The target is PCu(A)C, a copper chaperone from Streptomyces. Its binding site combines an exposed strand, which pairs with the fifth strand of a 67-residue minibinder, a largely hydrophobic patch beside it, and loops carrying arginines.

Target sequence: MTLFTTRATDSTHTPSAARAALRSAAVPLLAGVLTLGCLTAWTATGNAGTPPRLRVTDGRILTASNTEVTAAFFTISNTGTTPDELTGVTGPAGLRAMVGRDVEVAEGAHRMEMAGAVTVPARGELRMAPTGVDVMVSPPPRLAPGDRLTFTLHFRDSGPVTVEAVAVRPGQLRP

Starting binder: GRIEVDEDGILYIYDDDDNVYASNDEIDFDEYEEDDFFYVFAEDIDDGEPEPFLISFSALLKALAAQ

The predicted pose of the binder on its target:
Amino acid sequence: MTLFTTRATDSTHTPSAARAALRSAAVPLLAGVLTLGCLTAWTATGNAGTPPRLRVTDGRILTASNTEVTAAFFTISNTGTTPDELTGVTGPAGLRAMVGRDVEVAEGAHRMEMAGAVTVPARGELRMAPTGVDVMVSPPPRLAPGDRLTFTLHFRDSGPVTVEAVAVRPGQLRP
Amino acid sequence: GRIEVDEDGILYIYDDDDNVYASNDEIDFDEYEEDDFFYVFAEDIDDGEPEPFLISFSALLKALAAQ
Repeated sequence: MTLFTTRATDSTHTPSAARAALRSAAVPLLAGVLTLGCLTAWTATGNAGTPPRLRVTDGRILTASNTEVTAAFFTISNTGTTPDELTGVTGPAGLRAMVGRDVEVAEGAHRMEMAGAVTVPARGELRMAPTGVDVMVSPPPRLAPGDRLTFTLHFRDSGPVTVEAVAVRPGQLRP
Repeated sequence: GRIEVDEDGILYIYDDDDNVYASNDEIDFDEYEEDDFFYVFAEDIDDGEPEPFLISFSALLKALAAQ
């Protein structure tokens, strides 16, 4: 049996005890509300960012001069506030497509290395070029200038994007 | 680094780390215009695997003229 006088007869209203309990609970509740309110305001002001919004354009593939490899180039714009990554490329059946990056080893000679993921910057673009990022294609398909091939670019967040590349001669790689 | 072309039309690429790469095929000078870029496969002469290189034809012509 608890202390008789203190609790036995109910309506032992202890208004100060109720107020103390309300004050004790108010601090964590206010902290929780303020935390949620700050997070909501933070998100509402766009600090959480927007997802990537990609557009792939200007696809070109070189008519090959050798039997082993050629290159394709794409421009990828991102109007979102969050970057994305190009993680791979799939070409037509029978072709192997890989993302590469150039390393200049001498004036006018660039070693092509396999790249892992390549960033598509937020509010920016990845423009592929002979002196940068490209898509290595092997074996080179038989192409005449103006022929079209379909590629699928794979992005970490945006997923697959299917685009065409137009065959051009090597000297027609002007942006 | 530097590039060279021998009398047989084989491209040699020298990098800054003392590696030397030789093209698998003879360069066909008639296929290209001055501002062209083109791919060659070249391999490290010390028993390397063939790797793709992108070559500026204008730089190749400059290298040839300097030889």

Every structure and binding outcome here comes from computational prediction, not measurement. Replacements are always in the binder, and each round builds on the best version so far, the working design.

## Round 1: P52A+F53Y

In the pairing strand, P52 makes a backbone hydrogen bond with target M112, and F53 rests against target V105 and R111. The binder with both replacements is predicted to match the working design, which stays. A52 keeps the backbone bond, so proline seems dispensable, while Y53 adds a hydrogen bond to R111 without evident net benefit.

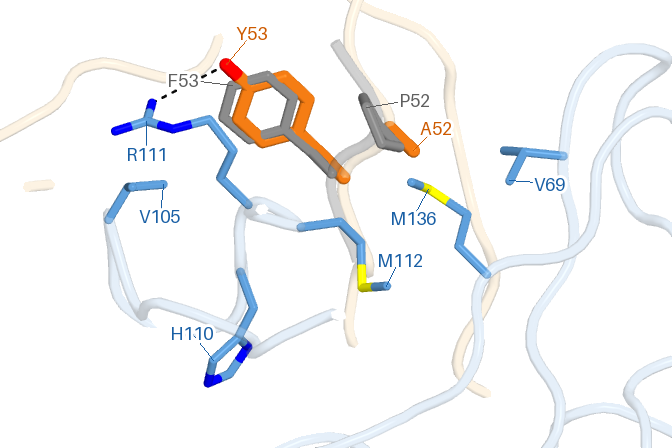
P52A+F53Y near target V105, R111 and M112, with old side chains gray, new ones orange and target residues blue. Only one of the repeated predictions is pictured each time, with dashes for its possible hydrogen bonds; only those that persist from model to model count as bonds in the text.

## Round 2: D35E+F53E

Loop residue D35 forms a salt bridge with target R174, and F53 covers target V105 and R111. The probable result is a large impairment, with no reliably modelled complex. Putting a charge in place of the ring may be the cause, but the two replacements cannot be separated.

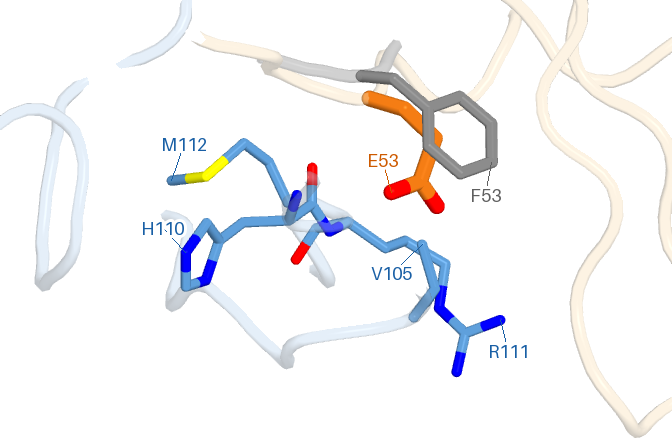
F53E beside target V105 and R111.

## Round 3: F41D+F53Y

F41, in the fourth strand, touches target E68 and V69, while F53 touches target V105 and R111. Predicted affinity is about level, so neither replacement is kept. D41 meets target T67 and hydrogen-bonds to the E68 backbone, but binder E51 loses its salt bridge with R111. Gains and losses may cancel.

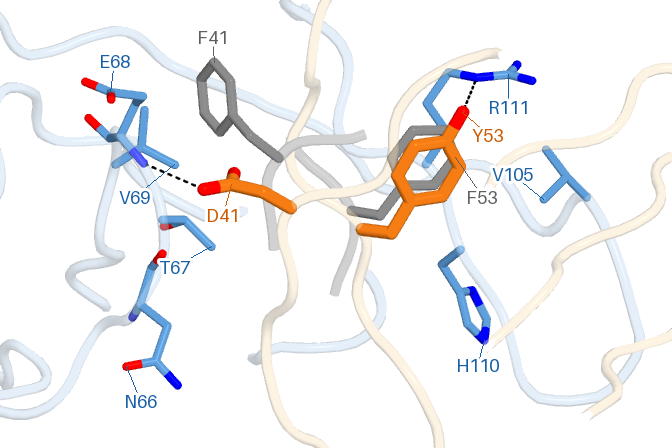
F41D+F53Y with target T67, E68, V69 and R111.

## Round 4: Y39W+I55H

Fourth-strand Y39 sits against target L62, A71 and M112 and hydrogen-bonds to target D134. I55, in the pairing strand, touches target A109. This variant is expected to lose much of its affinity, and it has no convincing bound arrangement. Tryptophan may be too bulky, or histidine too polar beside alanine.

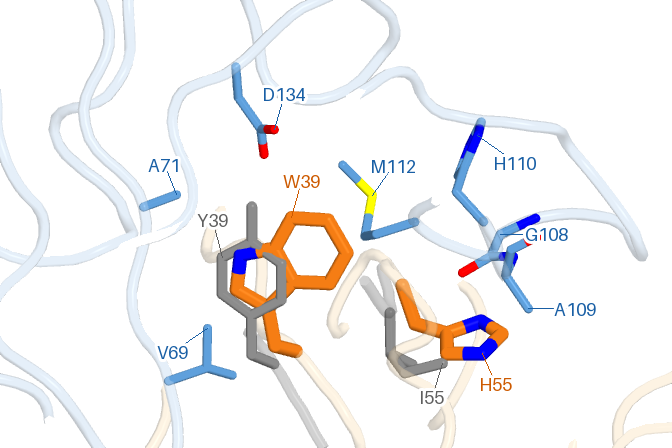
Y39W+I55H laid onto the earlier design's pose, near target A71, A109, M112 and D134.

## Round 5: F37P+F53H

Fourth-strand F37 lies on target P130 and T131, and F53 on target V105 and R111. The binder with this pair is predicted to fall far below the working design and cannot be placed reliably. Proline removes both a ring and a backbone NH, which could disrupt the strand, although histidine may contribute.

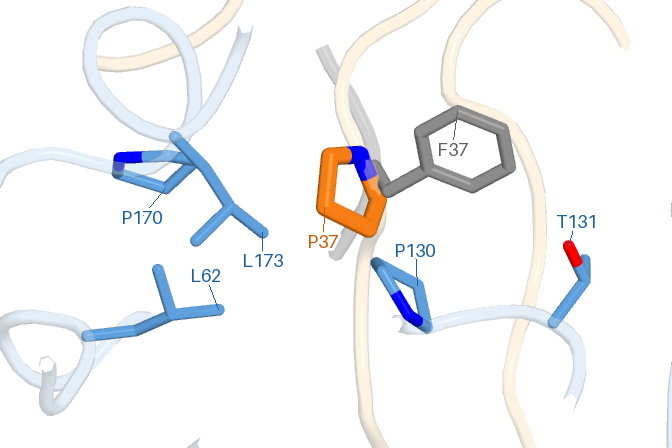
F37P near target P130 and T131.

## Round 6: F53L

Only the ring against target V105 and R111 changes here. The verdict is a probable impairment. L53 reaches R111 but not V105, and binder P52 loses its backbone bond to target M112. A flat ring may help seat the strand in a way that branched leucine cannot.

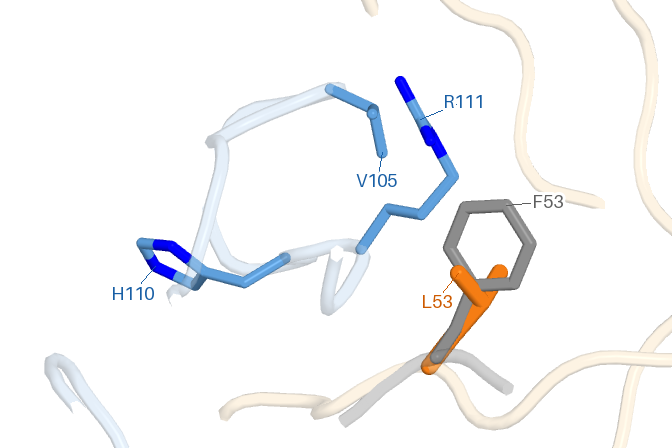
F53L beside target V105, H110 and R111.

## Round 7: E31K+F53Y

Loop residue E31 only grazes target R169, while F53 has its V105 and R111 contacts on the target. The prediction is parity, leaving the working design unchanged. K31 hydrogen-bonds to the target S65 backbone and Y53 to R111, but binder Y39 loses target L62. Exposed hydrogen bonds compete with water, so these may add little.

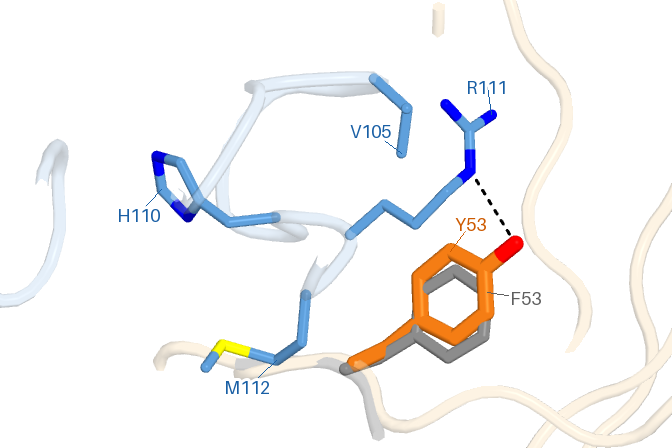
F53Y with target V105 and R111.

## Round 8: D15T

D15, in the second strand, leans on target V105. The variant is expected to keep about the same affinity and is not adopted. T15 makes the same contact, suggesting that charge matters little here.

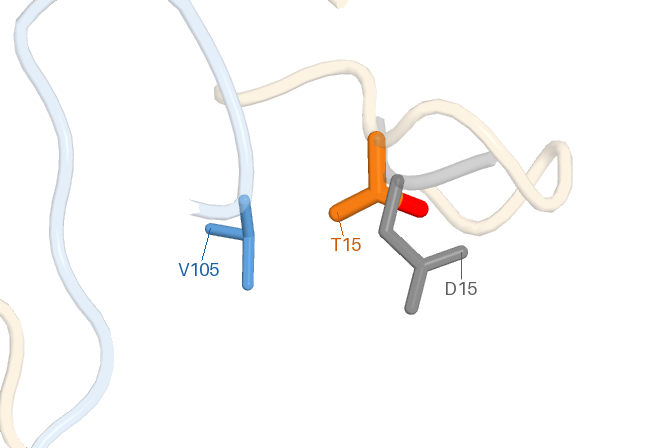
D15T next to target V105.

## Round 9: F37Y+E43Y

F37 covers target P130 and T131, whereas E43, further along the same strand, has no stable target contact. The binder with both is predicted to outbind the working design and takes its place. Y37 touches the same two residues and Y43 still has no steady partner, so the contacts do not explain the gain.

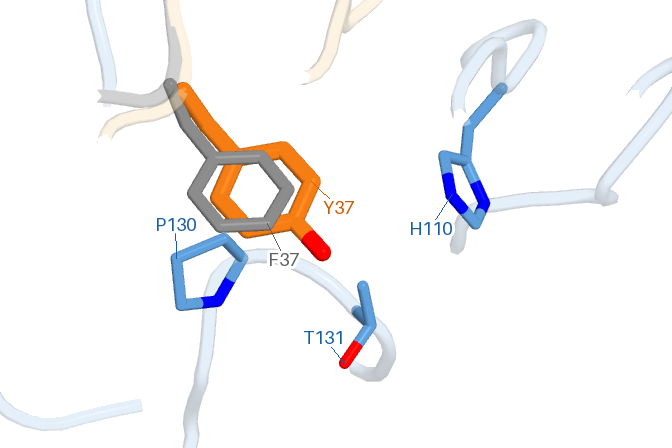
F37Y near target H110, P130 and T131.

## Round 10: Y37F

This takes the hydroxyl back off the ring lying on target P130 and T131, leaving binder Y43 in place. It is a probable wash, and Y37 stays. F37 retains T131, and binder Y21 gains a hydrogen bond to target R111. The hydroxyl looks unimportant, which points tentatively to E43Y for the previous gain.

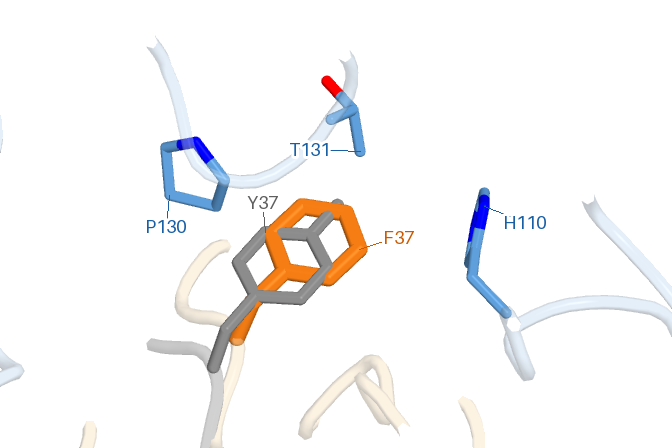
Y37F near target H110, P130 and T131.

## Round 11: D36V+P52W

Loop residue D36 touches target P170 and hydrogen-bonds to the target G171 backbone, while P52 pairs with target M112. Predicted affinity drops. W52 keeps the pairing and touches target V69 and M136, but binder F41 loses V69, and V36 lacks the hydrogen bond. Either crowding by tryptophan or loss of the aspartate could be responsible.

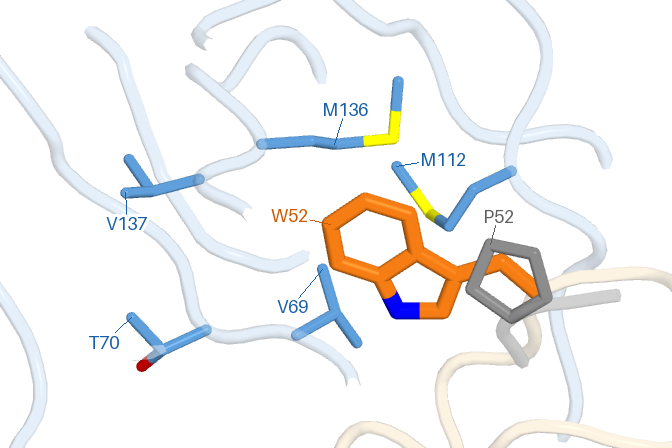
P52W among target V69, M112 and M136.

## Round 12: L54H

L54 pairs through its backbone with target H110 and rests its side chain on target P130. The variant is expected to lose affinity. H54 keeps both contacts, reaches target M112 and hydrogen-bonds to the P130 backbone. Burying a polar ring in this greasy spot probably costs more than the new bond returns.

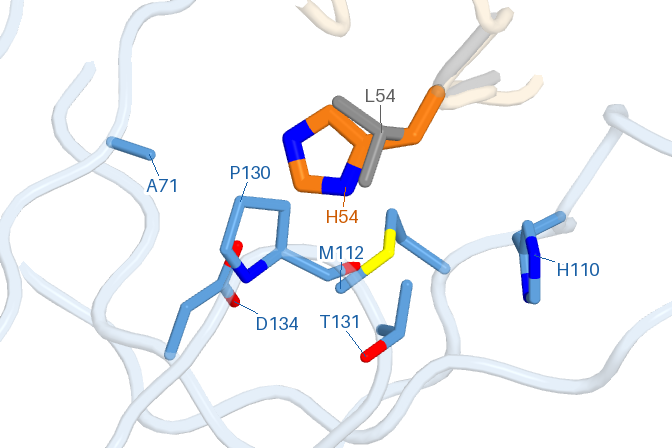
L54H among target H110, M112 and P130.

## Round 13: F53Q

In the current working design, F53 lies against target R111. The binder with glutamine is predicted to underperform by a wide margin, with no trustworthy complex. Since this replacement stands alone, it suggests that a flexible polar chain is a poor substitute for the ring.

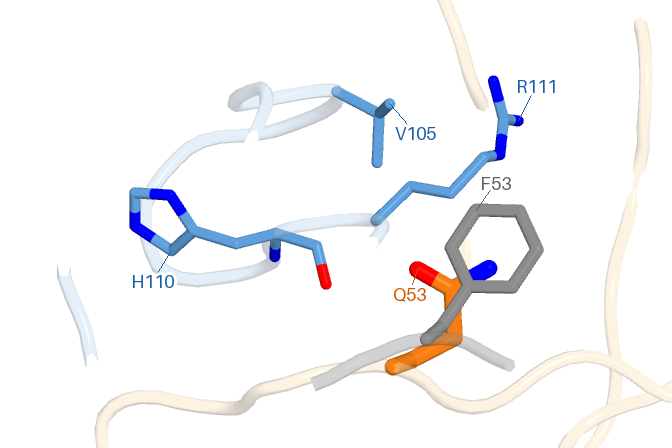
F53Q beside target V105, H110 and R111.

## Round 14: F53Y

The ring on target R111 now gains a hydroxyl with no accompanying replacement. This is a probable impairment. Y53 touches target V105 as well as R111, so the contacts offer no clear reason. The earlier ties involving tyrosine came with other replacements and a different working design.

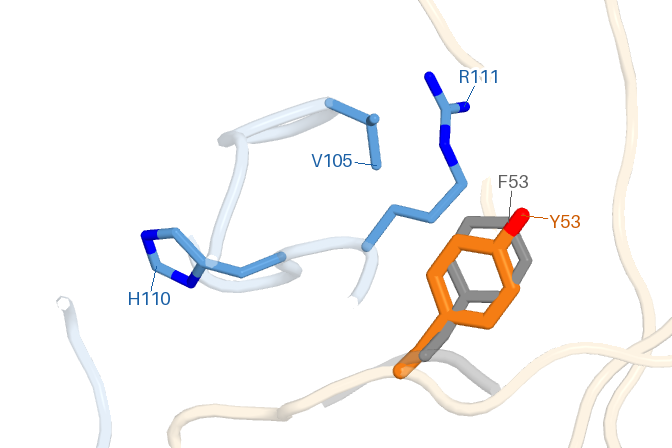
F53Y beside target V105, H110 and R111.

## Round 15: Y12R+D25T

Neither second-strand Y12 nor loop residue D25 touches the target consistently. Predicted affinity rises, and both replacements are carried forward. T25 meets target N66, and binder Y32 hydrogen-bonds to target S65, while R12 has no steady contact. Removing a negative charge near target E68 may help, but neither replacement can be credited alone.

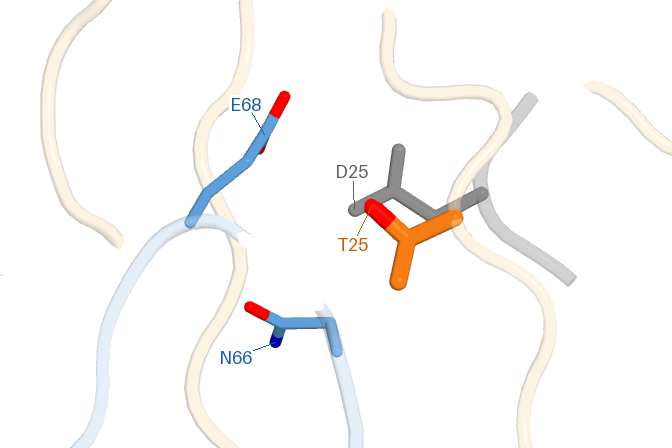
D25T near target N66 and E68.

## Round 16: Y39F+E51G

Y39 nestles among target L62, A71, F73 and M112 and hydrogen-bonds to target D134. E51, in the pairing strand, forms a salt bridge with target R111. The variant is expected to lose affinity. Both polar links disappear, and F39 keeps only A71 and M112 as packing partners. Either loss could matter, as could glycine loosening the strand.

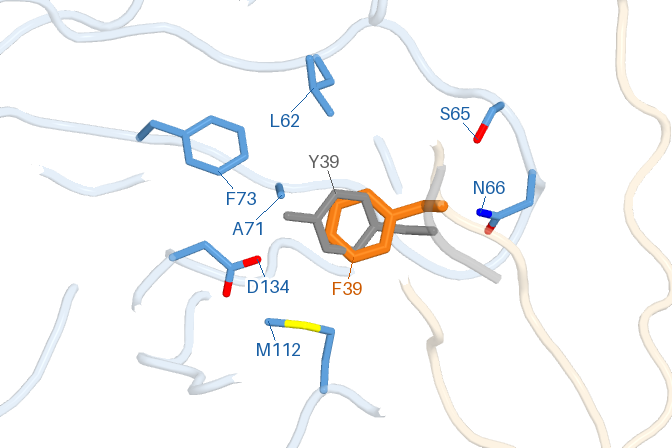
Y39F among target L62, A71, F73, M112 and D134.

## Round 17: S56K

S56, in the pairing strand, touches target G108 and shares a backbone hydrogen bond with it. The binder with S56K is predicted to outbind the working design, so the replacement is kept. K56 makes the same contacts, which leaves the gain unexplained. Longer-range attraction to target E107 is one possibility.

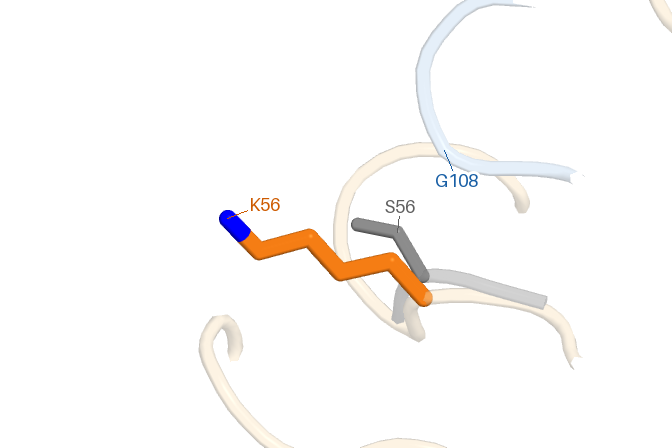
S56K next to target G108.

## What the target wants

The best design carries Y12R+D25T+F37Y+E43Y+S56K and is predicted to bind far better than the start, with a confidently modelled interface.

Final binder: GRIEVDEDGILRIYDDDDNVYASNTEIDFDEYEEDDYFYVFAYDIDDGEPEPFLIKFSALLKALAAQ

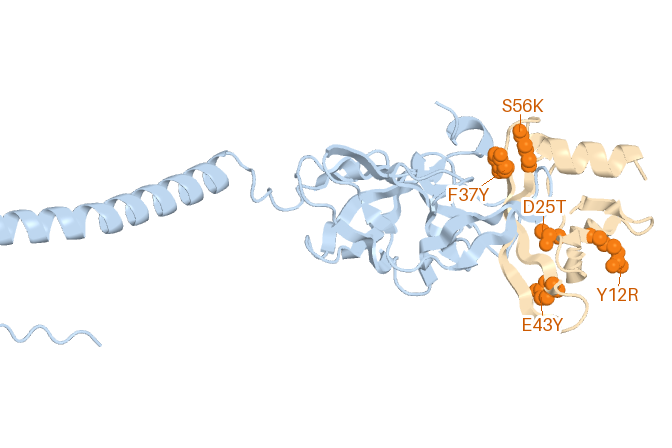
The final complex, with the target pale blue, the binder pale orange and side chains that differ from the start as orange spheres.

The predictions favor a binder strand whose positions 52, 54 and 56 pair with the backbone of target M112, H110 and G108. Along it, they prefer phenylalanine at 53 against target R111, hydrophobic leucine at 54 against target P130, and lysine at 56. Small residues appear to suit 52.

On the binder's fourth strand, they favor either phenylalanine or tyrosine at 37, and a tyrosine at 39 that fills the hydrophobic patch while bonding to target D134. Around the rim, binder E31, E33, D36 and E51 meet target arginines, and T25 hydrogen-bonds to target E68. Binder R12 and Y43 are worth retaining, though their roles are unclear.

The clearest things to avoid are replacing F53, especially with glutamine, and putting histidine at 54. Proline at 37, tryptophan at 39 or 52, and removal of the Y39 hydroxyl or the acids at 36 and 51 are also suspect, although each was tried only alongside another replacement.